# Design review: a minibinder against a Geobacteraceae beta-lactamase

The binder covers a largely helical surface of a beta-lactamase from Geobacteraceae, where aromatic and aliphatic side chains lie among charged ones. It is an 87-residue minibinder that meets this surface with two helices. All structures and outcomes here are inferred from computational predictions of the complex, and none is measured.

Target sequence: MKRVAIAFMLFSVFSALPAWSDYSRAREAYLMKDYPKALKMFQNEDDQASLYMIGYMYDHGEGVAQDGKQATEWYAKAAEKGSVKAMYRLGVMYSNGYGVDKDVNEAKKWYKKAAFKGFLPAKEALKRLEEGK

Starting binder: SEEEKEKNKKAVKKLLKEAIENFINKVKKAIKKTIKKIKKVLKKGGGLGALIGIIVILATFAQEVVLEIYDFMTDVNIVKDYAKILQ

Each mutant is built on the running best, initially the starting binder, and compared with it. Mutations are always in the binder.

## Leu15→Phe

Leu15, in the first helix, rests against target Leu120 and Pro121. Phenylalanine is predicted to make the binder less potent, so leucine stays. The mutant cannot be placed reliably on the target, and crowding by the larger ring is only a possible explanation.

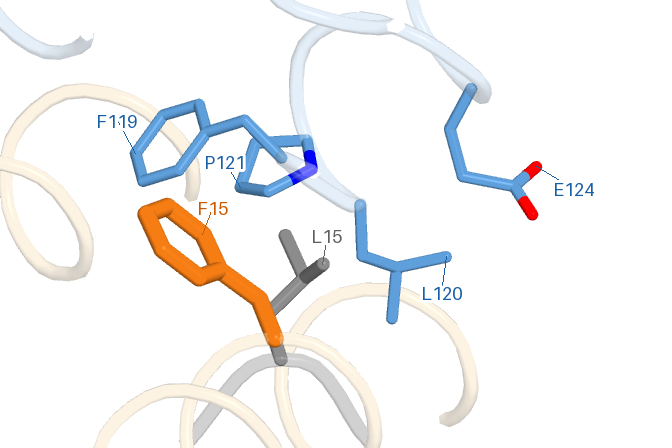
Leu15→Phe beside target Phe119, Leu120, Pro121 and Glu124, with the old side chain gray, the new one orange and target residues blue. Each close-up shows one of several predicted models, with close polar atoms joined by dashes; the text counts only contacts that most of the models share.

## Ala59→Thr

Ala59, in the second helix, only grazes target Val13. If tested, the threonine mutant should come out about level with the running best, and it is not kept. Thr59 reaches target Leu17, apparently to little effect.

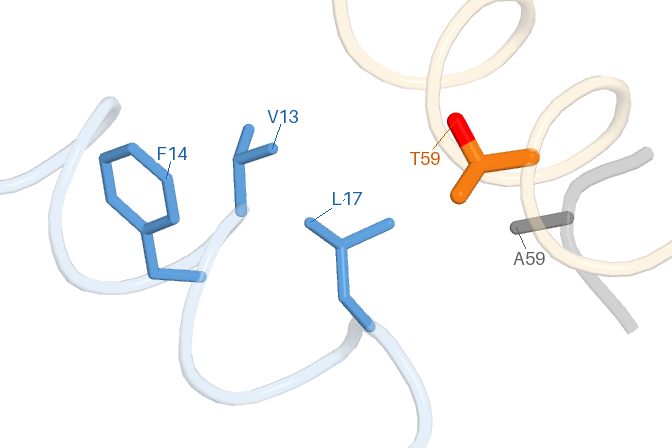
Ala59→Thr with target Val13, Phe14 and Leu17.

## Leu67→Ile

Leu67, in the second helix, lies against target Tyr23. Isoleucine is expected to leave the binder about as able to bind, so leucine remains. The isomer meets the same ring, suggesting that the branching of this side chain matters little.

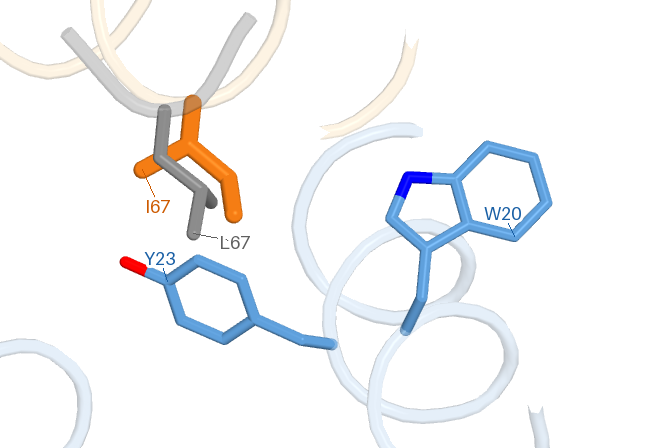
Leu67→Ile with target Trp20 and Tyr23.

## Leu67→Val

Valine shortens the same side chain facing target Tyr23. This form is modelled to grip about as tightly and is set aside. Val67 still reaches the tyrosine, so a smaller hydrophobic group seems sufficient.

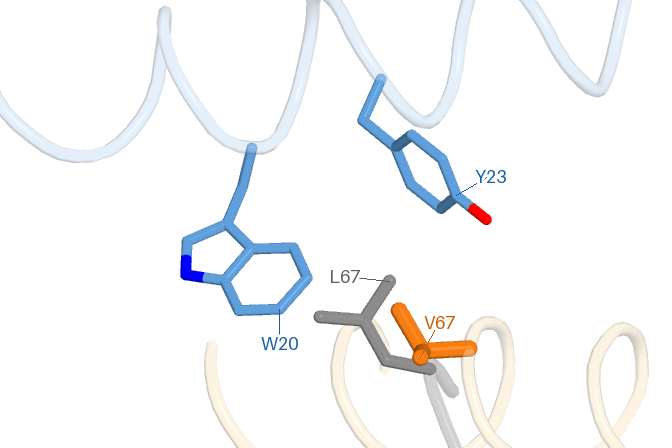
Leu67→Val with target Trp20 and Tyr23.

## Ile55→Val

Ile55, early in the second helix, contacts target Met9. With valine here, the complex is predicted to be about as stable as before, and isoleucine stays. Val55 touches target Met9 and Val13, and binder Met73 meets target Leu31, but these additions bring no evident benefit.

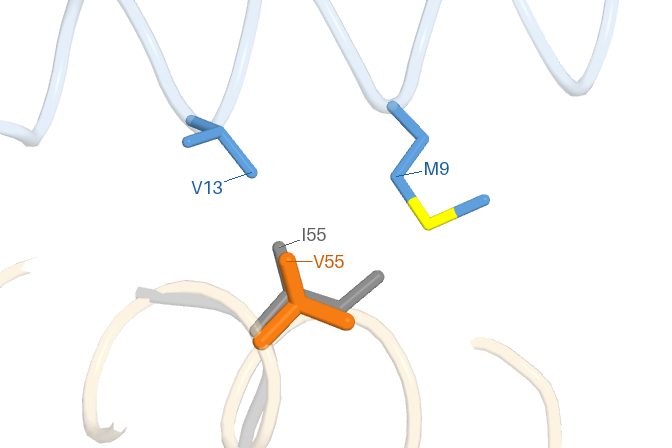
Ile55→Val with target Met9 and Val13, the old binder overlaid on the new pose.

## Ile85→Glu

Ile85, near the end of the second helix, sits against target Val92. Glutamate is predicted to render the binder far more potent, and this mutant becomes the running best.

Glu85 trades the hydrophobic contact for a salt bridge with target Arg89. Elsewhere, binder Thr74 and Asp81 gain hydrogen bonds to target Arg27 and His60 respectively, and binder Tyr70 meets target Ser24. Binder Asp71 and Thr74 lose their hydrogen bonds to target Lys85. The new charge pair plausibly anchors the helix end and settles the neighbouring turns against the target.

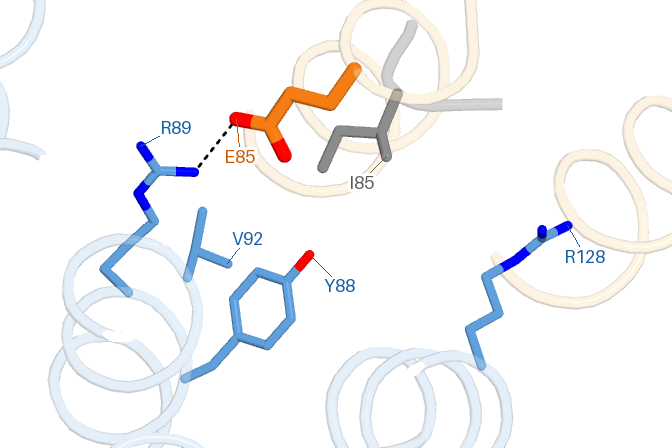
Ile85→Glu with target Tyr88, Arg89, Val92 and Arg128.

## Ala11→Glu

Ala11, in the first helix, has no consistent contact with the target. The glutamate mutant is expected to finish level with the running best and is not adopted. Glu11 forms a salt bridge with target Arg128 but also lies against the negative Glu124, so attraction and repulsion may cancel. Binder Gln63 also gains a hydrogen bond to the backbone of target Ala19.

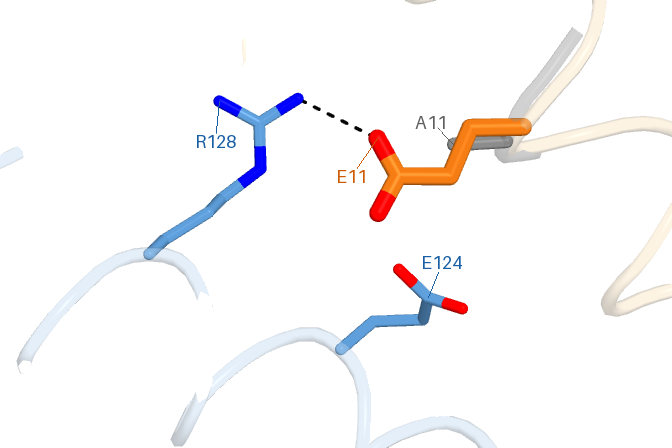
Ala11→Glu with target Glu124 and Arg128.

## Asp81→Val

Asp81, in the second helix, hydrogen-bonds to target His60. Valine is predicted to leave the binder far less able to bind, so aspartate stays. No reliable bound arrangement emerges. Valine's side chain cannot make that hydrogen bond, which may account for the loss.

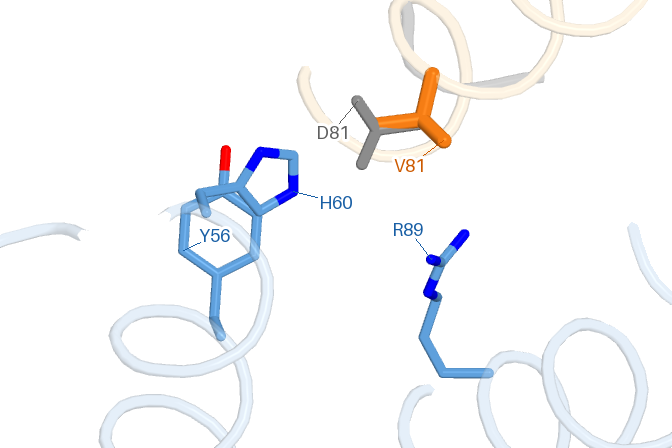
Asp81→Val with target Tyr56, His60 and Arg89, the mutant overlaid on the earlier design's pose.

## Thr74→Leu

Thr74, in the second helix, hydrogen-bonds to target Arg27 and touches target Tyr52 and Lys85. The leucine form is modelled to grip far less tightly and is dropped.

Leu74 lies against target Met53 and Lys85. Binder Asp71 switches its salt bridge from target Lys85 to Arg27, while binder Asp81 loses its bond to target His60 and binder Tyr70 leaves target Ser24. A larger, nonpolar group between these basic residues seems to disturb the polar network over several turns.

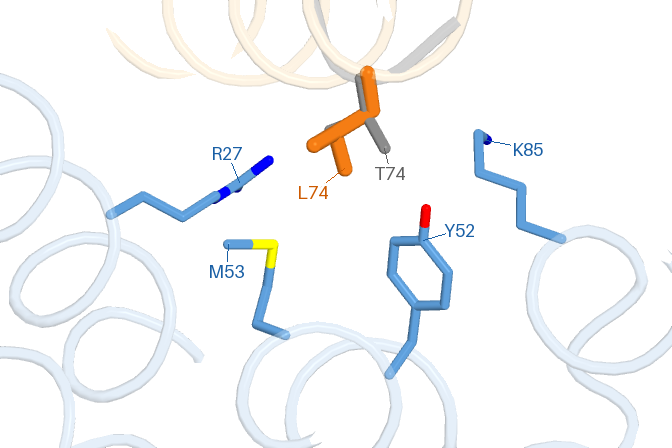
Thr74→Leu with target Arg27, Tyr52, Met53 and Lys85.

## Asp71→Tyr

Asp71, one turn earlier, forms a salt bridge with target Lys85. If the binder acquires tyrosine here, the complex is expected to be far less stable, so Asp71 is retained.

Tyr71 leans on target Tyr23 and hydrogen-bonds to it. Binder Leu67 and Tyr70 rearrange their contacts, and binder Thr74 loses its bond to target Arg27 and its contact with target Tyr52. The aromatic contact apparently cannot repay the lost charge pair and the disruption nearby.

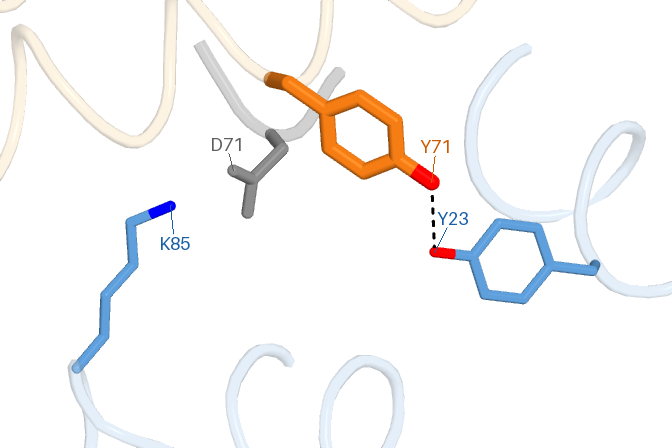
Asp71→Tyr with target Tyr23 and Lys85.

## Asp75→Ala

Asp75, in the second helix, also pairs with target Lys85 and rests against it. Alanine is predicted to make the binder far less potent and is rejected. The mutant has no dependable placement on the target. Together with Asp71→Tyr, this suggests that the lysine needs both acidic partners.

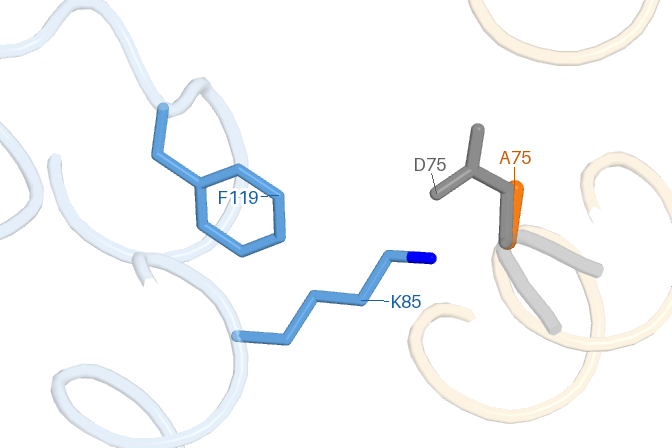
Asp75→Ala with target Lys85 and Phe119.

## Thr74→Asp

Aspartate replaces the threonine that hydrogen-bonds to target Arg27 and touches target Tyr52 and Lys85. If tested, this mutant should come out ahead, and it becomes the running best, carrying Glu85 with it.

Asp74 forms a salt bridge with target Arg27 and keeps the other two contacts, while binder Met73 gains target Leu31. Charge complementarity would explain the predicted order at this position: nonpolar leucine last, neutral but polar threonine next, and acidic aspartate first.

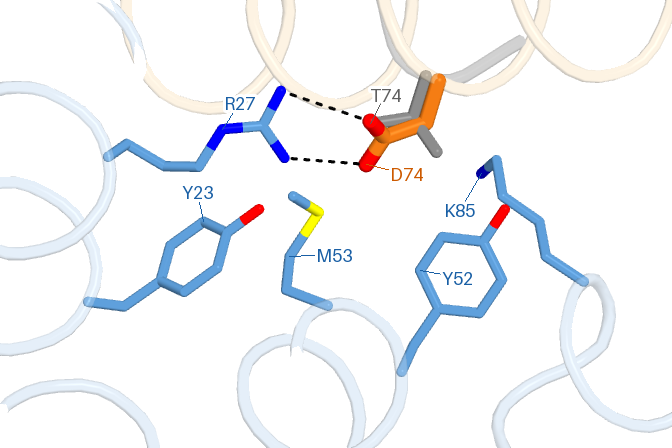
Thr74→Asp with target Tyr23, Arg27, Tyr52, Met53 and Lys85.

## Tyr70→Phe

Tyr70, in the second helix, spreads across target Tyr23, Ser24, Arg27 and Leu31. Phenylalanine is expected to leave the binder about as able to bind, and tyrosine stays. Phe70 keeps target Ser24 and Arg27, and binder Ile52 picks up target Met9. The hydroxyl appears dispensable.

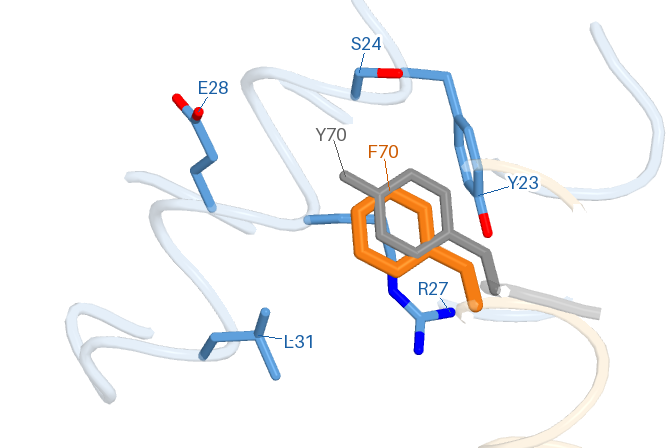
Tyr70→Phe with target Tyr23, Ser24, Arg27, Glu28 and Leu31.

## Thr60→Trp

Thr60, in the second helix, brushes target Pro18. The tryptophan form has about the same computed grip and is not carried forward. Trp60 covers target Leu17 and Pro18 and hydrogen-bonds to the backbone of target Ala16. Losses may offset this: binder Gln63 gives up its bond to the backbone of target Pro18, and binder Tyr70 leaves target Leu31.

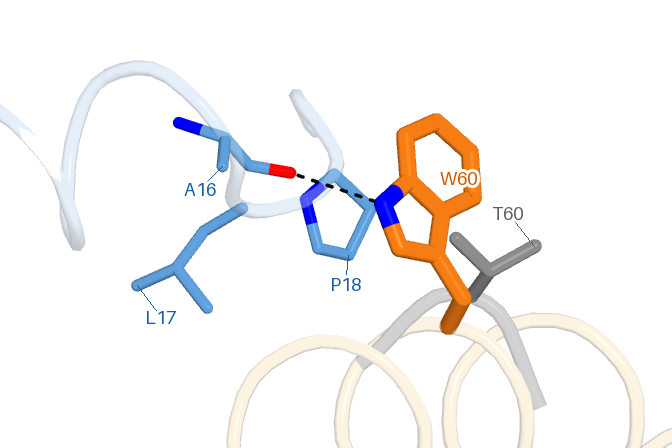
Thr60→Trp with target Ala16, Leu17 and Pro18.

## Ala11→Thr

In the running best, binder Ala11 makes marginal contact with target Glu124. With threonine, the complex is predicted to be about as stable, so alanine remains. Thr11 sits more fully against that glutamate, but as with Glu11, added contact here seems to offer no net advantage.

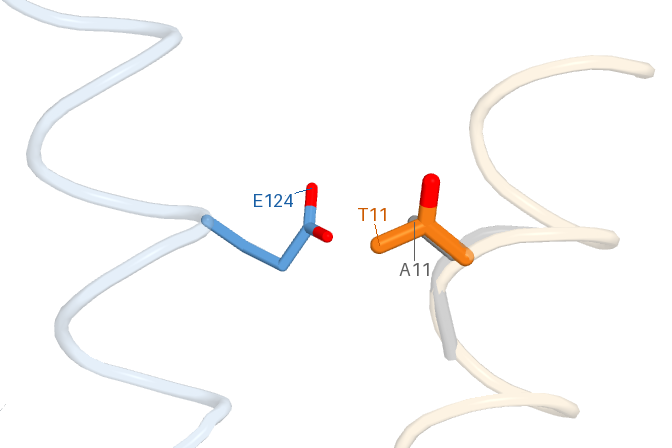
Ala11→Thr with target Glu124.

## Thr60→Val

Valine swaps a methyl for the hydroxyl of binder Thr60, which lightly touches target Pro18. Predicted potency is about equal, and threonine stays. Val60 only skims target Leu17. Binder Asn8 loses its hydrogen bond to target Arg128, and binder Gln63 loses its contacts with target Pro18, suggesting that these interactions contribute little.

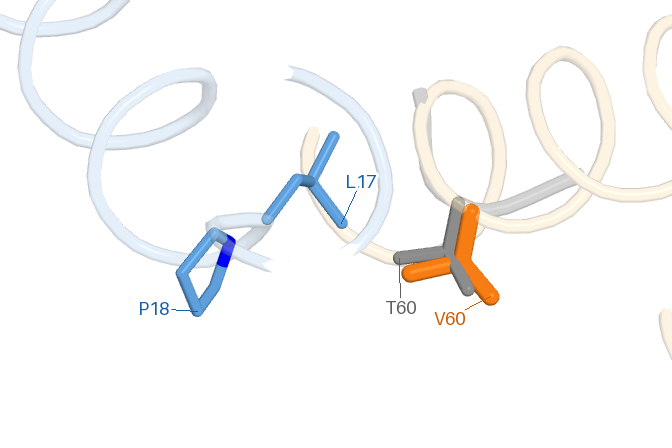
Thr60→Val with target Leu17 and Pro18.

## The resulting design and what the target favors

The best design overall carries Ile85→Glu and Thr74→Asp, and it is predicted to bind far better than the starting binder.

Final binder: SEEEKEKNKKAVKKLLKEAIENFINKVKKAIKKTIKKIKKVLKKGGGLGALIGIIVILATFAQEVVLEIYDFMDDVNIVKDYAKELQ

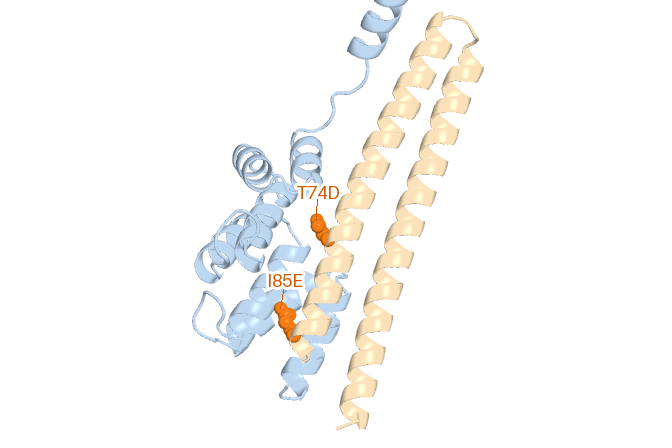
The whole final complex, with the target pale blue, the binder pale orange and the side chains of binder Asp74 and Glu85 as orange spheres.

Above all, the predictions favor an acidic stripe along the binder's second helix. Asp71 and Asp75 pair with target Lys85, Asp74 with target Arg27 and Glu85 with target Arg89, while Asp81 hydrogen-bonds to target His60. At each of these positions, the acid ranks above every uncharged residue compared with it.

Hydrophobic contacts accompany the stripe. Binder position 15 favors leucine over phenylalanine against target Leu120 and Pro121. Binder positions 55 and 67 tolerate the smaller valine, and position 70 accepts either tyrosine or phenylalanine. Binder Ile78, Tyr82 and Leu86 also lie against the target, though their preferences are untested.

The predictions give little reason to pursue extra contacts at binder positions 11, 59 and 60. They argue against a bulky ring at position 15, and most strongly against nonpolar or aromatic replacements within the acidic stripe.